# Recognition of an acyl carrier protein by a nanobody

The surface this nanobody covers is a helical stretch of an acyl carrier protein from Streptomycetaceae, together with the loops and short helical turns that follow it. Acidic side chains there lie among exposed hydrophobic ones. All structures and binding effects described here are predicted by computation, and none has been measured.

Target sequence: MTNDIATVTAPEKRAACLAAVREALAQVLNQDTAEVGEEARIFDDLGLDSSSALEMLIVIEDELDLQFDVESLDMGDFATVGTLVDFVVNEAGS

Starting nanobody: QVQLVESGGGLVQAGGSLRLSCAASGITVSEYLMAWYRQDPGKQRALVARIIESGTTRYDDSVKGRFTISRDNAKNTVHLQMNSLKPEDTAVYYCNAYNLGEMENYWGQGTQVTVSS

A model of the two together, with the target as the first chain:
């Protein structure tokens, strides 16, 4: 059984990416994030700043064994949990 | 104005070590995602190592266990300790500073690392 996120189906891939984002949020916030919805705004609702958002990406990279092109990010990719999950899914498919 | 100045490159035999330094001015390195990239002739730059504001690090798989990125906040410098060097590590190495919130992305001029067999 491979753990390569790029070889699973699209719904399984998105679910795995969402789980990774929630786990990274939990680590960065030091809080339980199981009930954080995709509509939650990363900066405004969850209280991250740009540095903690980048820390979250590093945790996600490590968890999924990926390397993101962080230089192509902008603040819009961090609008909500859902938009961040979409970004992560896109990076995992490349 | 922001400047990143790399130093410490050179010619070294395989199995040897080098320590690259990136001296920053105009920014405080602890407030940026700091990274080392490499560029092979005819290729795009590739990430080697990064360190974020909190001190968390990430490495390309090809250098894990051999290279270490570190930050000296007092001297406003970032380092790449390169051990067990291989000929395939030959490249120009660039220092990079990135800040998402300010949409800032700065590059140094690069330092050549050449590893002979």
């Amino acid at each position: 059984m491979t753990n390569d996120i790029a070889t699973v189906t699209a719904p399984e891939k998105r679910a795995a990416c969402l789980a990774a984002v929630r786990e990274a949020l939990a680590q960065v916030l030091n809080q339980d994030t199981a009930e954080v919805g995709e509509e939650a705004r990363i900066f405004d609702d969850l209280g991250l700043d740009s540095s903690s958002a980048l820390e979250m990406l590093i945790v996600i990279e490590d968890e999924l064994d990926l390397q993101f092109d962080v230089e192509s990010l902008d603040m819009g990719d961090f609008a909500t949990v859902g938009t961040l999950v979409d970004f992560v899914v896109n990076e995992a498919g490349s | 104005q922001v400047q990143l100045v790399e130093s410490g490159g050179g010619l070294v035999q395989a199995g040897g070590s080098l320590r690259l330094s990136c001296a920053a001015s105009g920014i405080t390195v602890s407030e940026y995602l700091m990274a080392w990239y490499r560029q092979d002739p005819g290729k795009q730059r590739a990430l080697v190592a990064r360190i974020i504001e909190s001190g968390t690090t990430r490495y390309d798989d090809s250098v894990k266990g051999r290279f270490t990125i570190s930050r000296d906040n007092a001297k406003n410098t970032v380092h790449l300790q390169m051990n067990s060097l291989k000929p395939e590590d030959t490249a120009v190495y660039y220092c990079n500073a990135y800040n998402l919130g300010e949409m800032e992305n700065y590059w140094g001029q690069g330092t050549q690392v050449t590893v002979s067999s």

Residues are numbered sequentially along each chain, without an antibody numbering scheme. At the start, the binder's CDR2 loop lies along target Ser51, Glu55, Ile58 and Glu61, while CDR3 covers the region around target Leu54, Val70 and Met75. Every mutation is in the binder, and each variant is compared with the parent sequence, meaning the best design up to that point.

## CDR2 along the helix

The first variant changes isoleucine 52 to valine, at a position that rests on target Glu55 and Ile58. The change seems to help predicted binding, and the variant becomes the parent sequence.

Valine keeps the same partners with one carbon fewer. Elsewhere, binder Asn105 gains a hydrogen bond to target Glu71, while binder Leu33 leaves target Leu54, binder Trp107 leaves target Glu71, and binder Tyr98 loses its hydrogen bond to the backbone of target Leu73. The smaller side chain may let the nanobody settle differently, but these contacts do not clearly explain the gain.

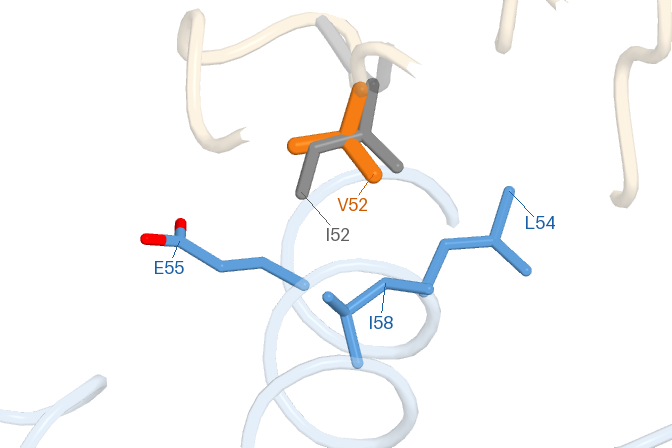
Isoleucine 52 to valine, with the old side chain in gray, the new one in orange and target Leu54, Glu55 and Ile58 in blue. Each close-up shows one of several predicted models, with close polar atoms joined by dashes; the description keeps to bonds found in a majority of the models.

Here arginine 50 to phenylalanine is examined. The arginine lies against target Ile58, forms a salt bridge with Glu61 and hydrogen-bonds to the backbone of Phe68. Predicted binding is greatly diminished, and no reliable complex emerges. An aromatic ring offers neither positive charge nor hydrogen-bond donors, which probably leaves these target oxygens without a partner.

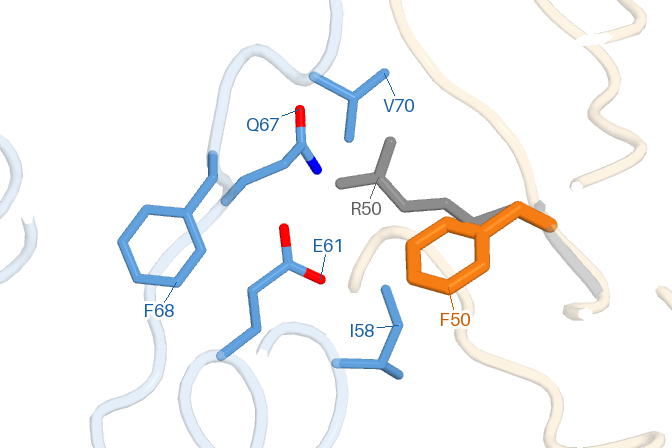
Arginine 50 to phenylalanine, laid onto the parent's pose, near target Ile58, Glu61, Phe68 and Val70.

Next comes glutamate 53 to glutamine, where the binder touches target Ser51. Note on this mutation: predicted binding stays about where it was, so the parent sequence stands. Glutamine makes the same contact, suggesting that the charge matters little here.

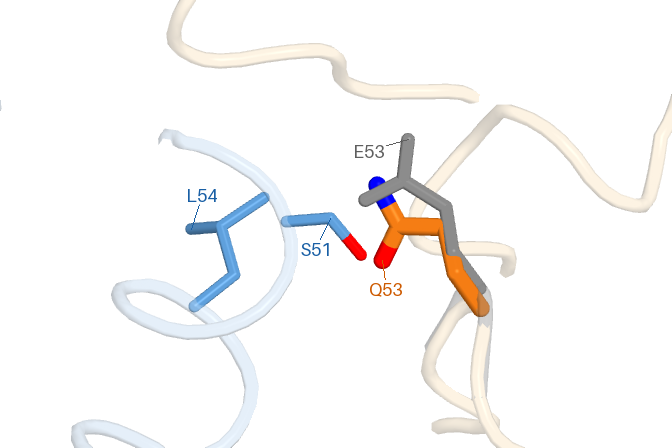
Glutamate 53 to glutamine, beside target Ser51 and Leu54.

## Where CDR3 and CDR2 meet the target

Changing tyrosine 98 to arginine replaces a CDR3 ring that packs against target Leu54 and Val70 and hydrogen-bonds to the Val70 backbone. The change seems to hurt badly, with the prediction giving no dependable binding mode. A flexible, charged side chain is probably a poor cover for this hydrophobic spot, even on an acidic target.

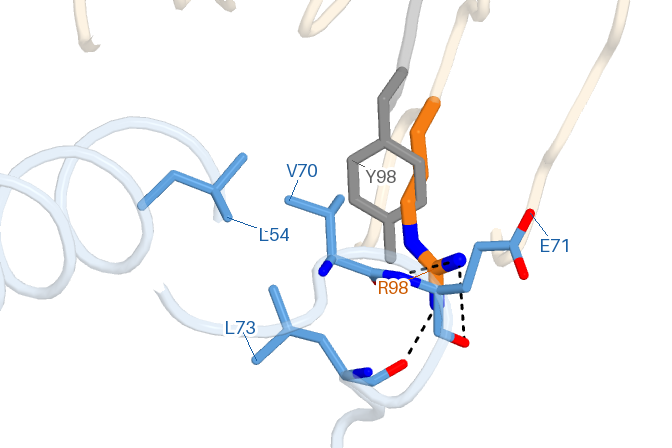
Tyrosine 98 to arginine, near target Leu54, Val70, Glu71 and Leu73.

Here glutamate 53 to glycine is examined, removing the side chain that meets target Ser51. Predicted binding is essentially unaffected, and the mutation is not kept. Glycine makes no lasting contact. Binder Leu33 regains target Leu54, while binder Leu100 loses target Ser50, Leu73 and Asp74. The side chain at 53 appears dispensable.

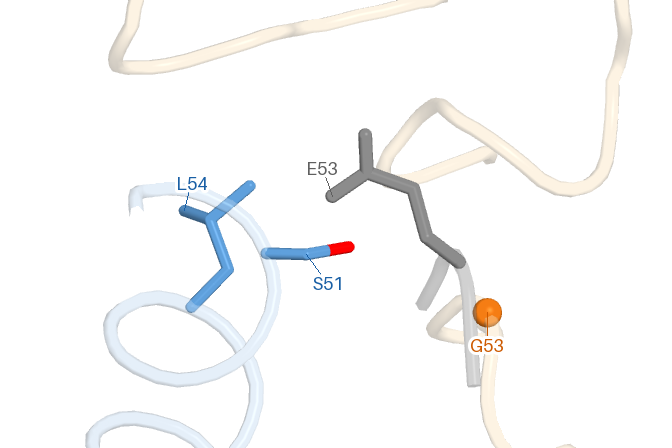
Glutamate 53 to glycine, beside target Ser51 and Leu54.

Threonine 57 to serine trims a residue that only grazes target Ile58. Note on this mutation: computed binding stays put, and the parent sequence is retained. Serine has no steady partner on the target, so the missing methyl group was probably contributing little.

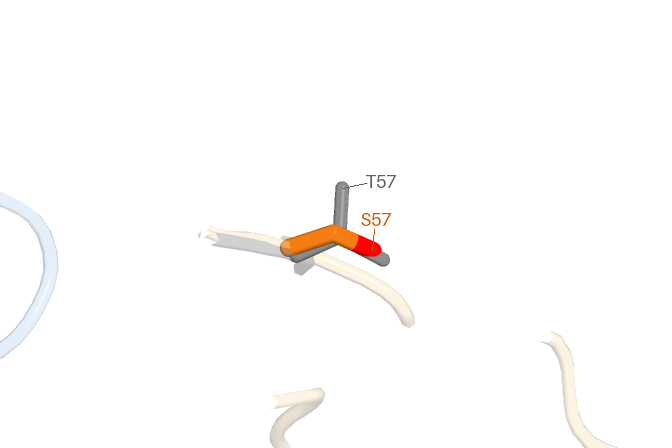
Threonine 57 to serine, with no target residue close enough to be drawn.

One variant combines arginine 50 to leucine with leucine 100 to methionine. Arg50 holds the salt bridge to target Glu61, and Leu100 nestles among target Ser50, Leu54, Leu73, Asp74, Met75 and Phe78. The pair seems to hurt predicted binding severely, leaving the placement of the nanobody uncertain. Losing the arginine's charge could be enough, as the phenylalanine variant suggests, so methionine cannot be judged separately.

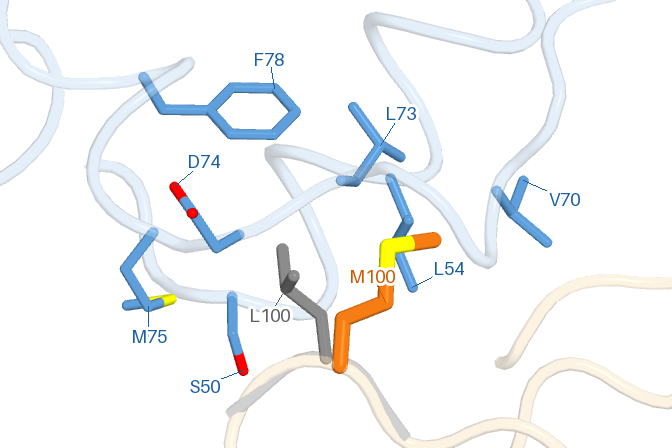
Leucine 100 to methionine, laid onto the parent's pose, among target Leu54, Leu73, Met75 and Phe78.

## The hydrophobic patch beneath CDR3

Here leucine 100 to threonine is examined, in the pocket lined by target Leu54, Leu73, Met75 and Phe78. Computed binding is sharply diminished, with no convincing pose. Threonine is shorter and carries a hydroxyl, so it probably underfills the pocket and brings a polar group into oily surroundings.

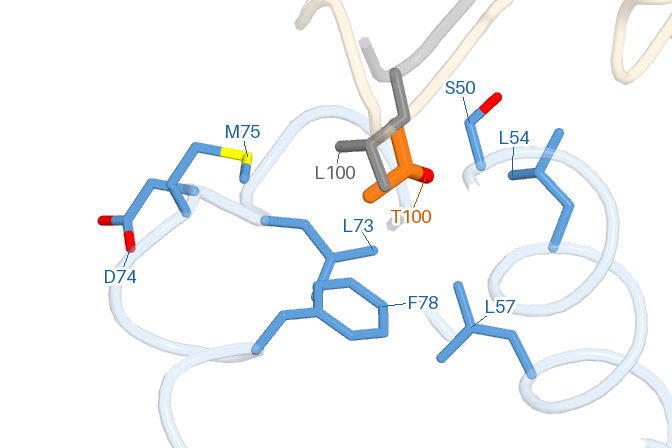
Leucine 100 to threonine, among target Leu54, Leu57, Leu73, Met75 and Phe78.

Tyrosine 98 to phenylalanine removes the hydroxyl from the residue that covers target Leu54 and Val70 and hydrogen-bonds to the Val70 backbone. Note on this mutation: predicted binding goes up, and the variant becomes the parent sequence.

The ring keeps its packing, while the hydrogen bond disappears. A partly buried hydroxyl must give up its bonds to water, and the bond to the target may not have repaid that cost.

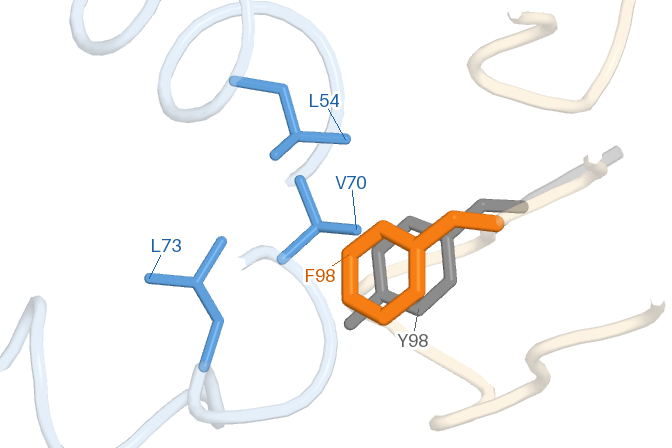
Tyrosine 98 to phenylalanine, against target Leu54, Val70 and Leu73.

Phenylalanine 98 to leucine puts an aliphatic side chain in place of the ring on target Leu54 and Val70. The change seems to hurt a great deal, and the modelled complex is no longer trustworthy. Hydrophobicity alone appears insufficient, and the position probably needs the reach and flat face of a ring.

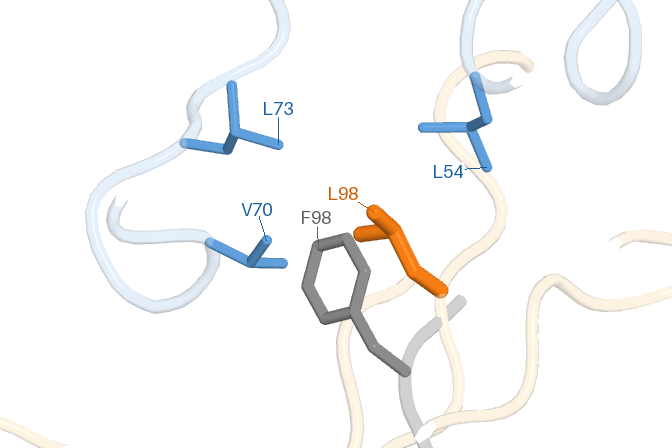
Phenylalanine 98 to leucine, near target Leu54, Val70 and Leu73.

Here leucine 100 to phenylalanine is examined, again where the binder meets target Leu54, Met75 and Phe78. Predicted binding is strongly diminished, and no well-defined pose results. The ring is hydrophobic but may be too broad and rigid for this pocket.

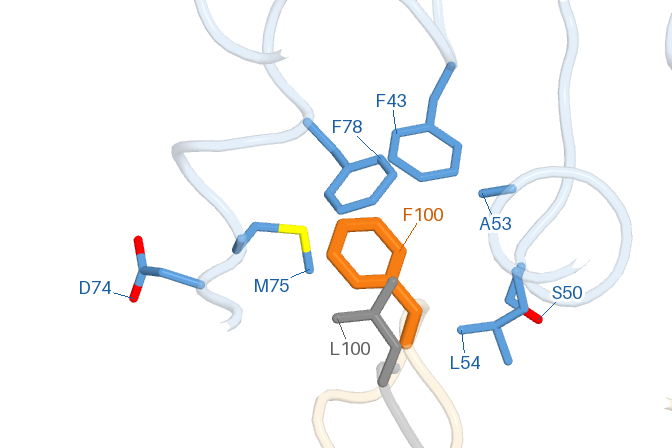
Leucine 100 to phenylalanine, near target Phe43, Leu54, Met75 and Phe78.

Leucine 100 to alanine leaves just a methyl group to make the same pocket contacts. Note on this mutation: predicted binding goes far down, without a credible complex. Alanine presumably leaves a cavity. Since smaller and larger side chains both fare poorly, the pocket seems to select for shape.

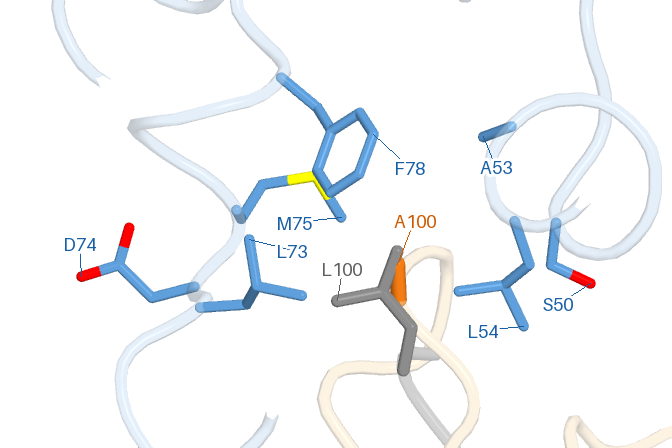
Leucine 100 to alanine, among target Ser50, Leu54, Leu73, Met75 and Phe78.

Another variant pairs leucine 33 to tyrosine, in CDR1, with phenylalanine 98 to tyrosine. Both original residues touch target Leu54, and Phe98 also touches Val70. The combination seems to hurt heavily, yielding no reliable predicted pose. An earlier parent held its pose with Tyr98, so the likelier cause is Tyr33, which may crowd the space over target Leu54.

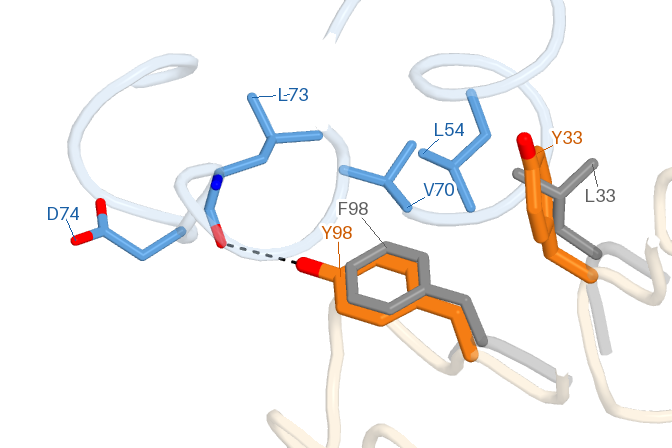
Leucine 33 to tyrosine and phenylalanine 98 to tyrosine, near target Leu54, Val70, Leu73 and Asp74.

Here leucine 100 to phenylalanine is examined together with asparagine 105 to tyrosine. Leu100 fills its pocket, while Asn105 only brushes target Glu71. Predicted binding is much diminished.

A pose does form. Binder Phe100 reaches target Phe43 and keeps Ser50, Leu54, Met75 and Phe78, but loses Leu73 and Asp74. Binder Tyr105 lies against target Glu71 and hydrogen-bonds to the Val70 backbone, and binder Met103 picks up target Met75. These additions apparently cannot offset Phe100, which also fares badly alone.

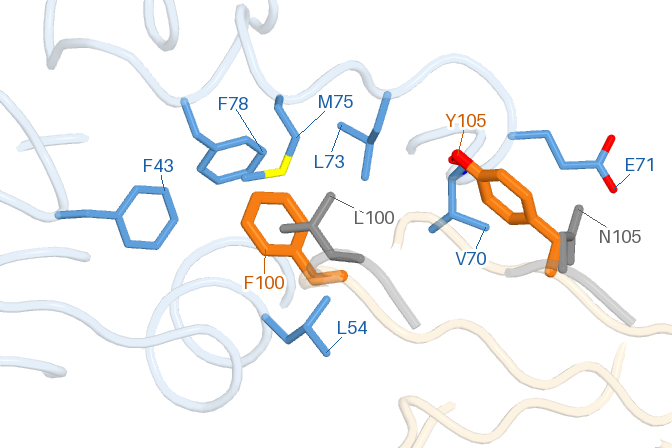
Leucine 100 to phenylalanine and asparagine 105 to tyrosine, near target Phe43, Leu54, Val70, Glu71 and Met75.

Arginine 58 to lysine is combined with leucine 100 to glutamine. Arg58 lies on target Ile58, forms a salt bridge with Glu61 and hydrogen-bonds to the Glu61 and Leu66 backbones, while Leu100 occupies the hydrophobic pocket. Note on the pair: expected binding goes down steeply, and the pose becomes uncertain. A polar amide in the pocket is a plausible cause, although this variant cannot separate the mutations.

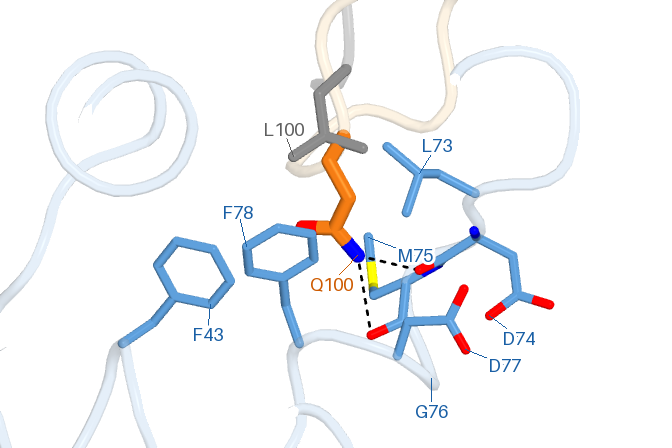
Leucine 100 to glutamine, near target Phe43, Leu73, Met75 and Phe78.

## The ridge around target Ile58

Valine 52 to proline is paired with asparagine 105 to threonine. In this parent, Val52 rests on target Ile58 and Asn105 skims target Glu71. The pair seems to hurt predicted binding greatly.

Each new residue keeps its predecessor's contact, and binder Met103 gains target Met75. However, binder Arg50 leaves target Ile58, binder Thr56 loses its hydrogen bond to target Glu55, and binder Leu100 leaves target Leu73. Proline restricts the backbone and may distort CDR2, though a contribution from Thr105 cannot be excluded.

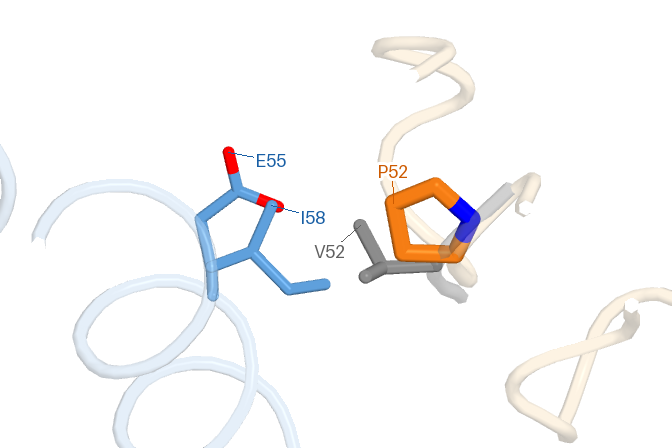
Valine 52 to proline, beside target Glu55 and Ile58.

Here glutamate 53 to glutamine is examined along with threonine 56 to leucine. Glu53 touches target Ser51, and Thr56 hydrogen-bonds to target Glu55. Predicted binding is enhanced, and both mutations enter the parent sequence.

Gln53 stays on target Ser51, while Leu56 trades the hydrogen bond for packing against target Ile58. Glutamine alone made little difference in an earlier parent, so leucine probably supplies the gain. Covering an exposed hydrophobic side chain can be worth more than a hydrogen bond that competes with water.

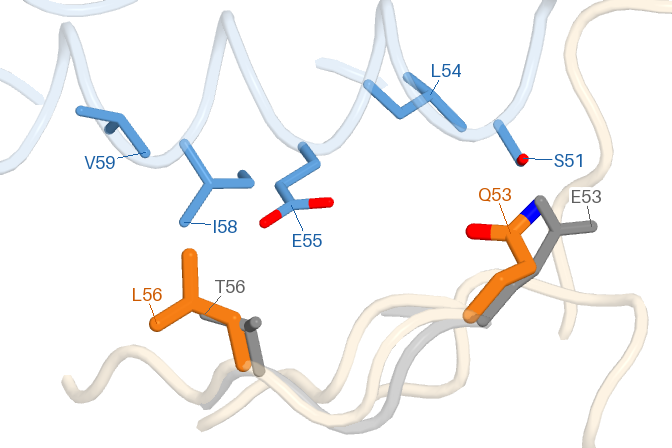
Glutamate 53 to glutamine and threonine 56 to leucine, along target Ser51, Glu55, Ile58 and Val59.

Arginine 58 to lysine is now joined by methionine 103 to lysine. Arg58 touches target Ile58 and Asp62, pairs with Glu61 and hydrogen-bonds to the Glu61 and Leu66 backbones, while Met103 rests on target Asp74. Note on the pair: predicted binding stays roughly level, and the parent sequence is kept.

Lys58 moves its salt bridge to target Asp62. It keeps its packing on target Ile58 and Glu61 and the Leu66 hydrogen bond, but loses the bond to the Glu61 backbone. Lys103 touches target Asp74 without forming a salt bridge. The acidic rim seems to accept either positive residue at 58, which points to Gln100 as the problem in the earlier Lys58 variant.

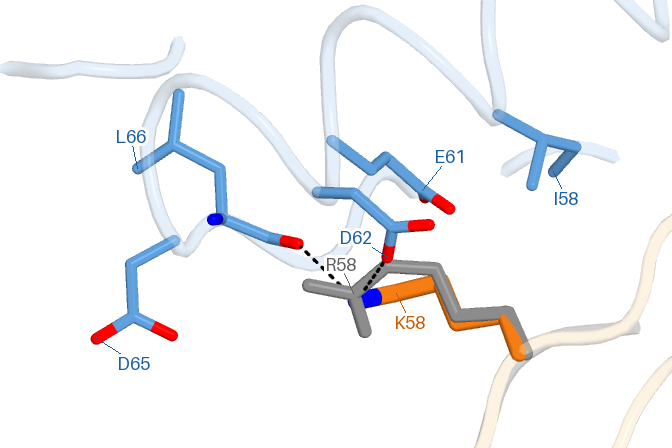
Arginine 58 to lysine, near target Ile58, Glu61, Asp62, Asp65 and Leu66.

## The interface as a whole

The best design carries Val52, Gln53, Leu56 and Phe98. It is predicted to bind far better than the starting nanobody, with moderate confidence in the modelled interface.

Final nanobody: QVQLVESGGGLVQAGGSLRLSCAASGITVSEYLMAWYRQDPGKQRALVARIVQSGLTRYDDSVKGRFTISRDNAKNTVHLQMNSLKPEDTAVYYCNAFNLGEMENYWGQGTQVTVSS

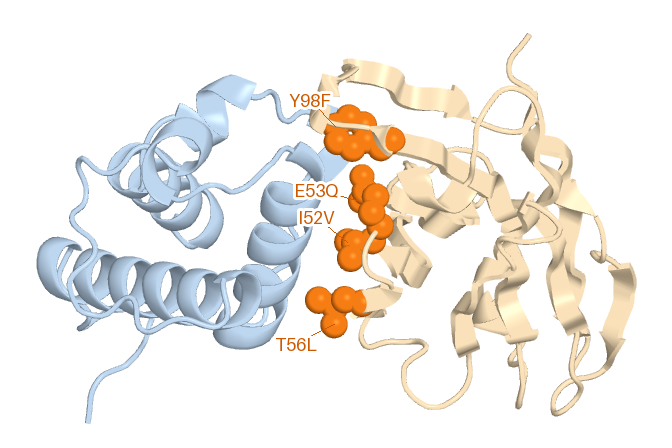
The whole final complex, with the target in pale blue, the binder in pale orange and the side chains that differ from the start as orange spheres.

The predictions favor a closely fitted hydrophobic center in CDR3. Binder position 100 prefers leucine in the pocket formed by target Leu54, Leu73, Met75 and Phe78. Position 98 prefers an aromatic ring over target Leu54 and Val70, with phenylalanine ahead of tyrosine, and position 33 is best left as leucine.

In CDR2, they favor compact valine at 52 and leucine at 56 around target Ile58, backed by positive charge facing the target's acidic rim. That means arginine at 50 for target Glu61, and arginine or probably lysine at 58 for target Glu61 or Asp62. Binder positions 53 and 57, and perhaps 103, appear more forgiving.

The predictions argue against smaller, polar or aromatic replacements at binder position 100, arginine or leucine at 98, and hydrophobic replacements for Arg50. With less certainty, they also disfavor tyrosine at 33 and proline at 52.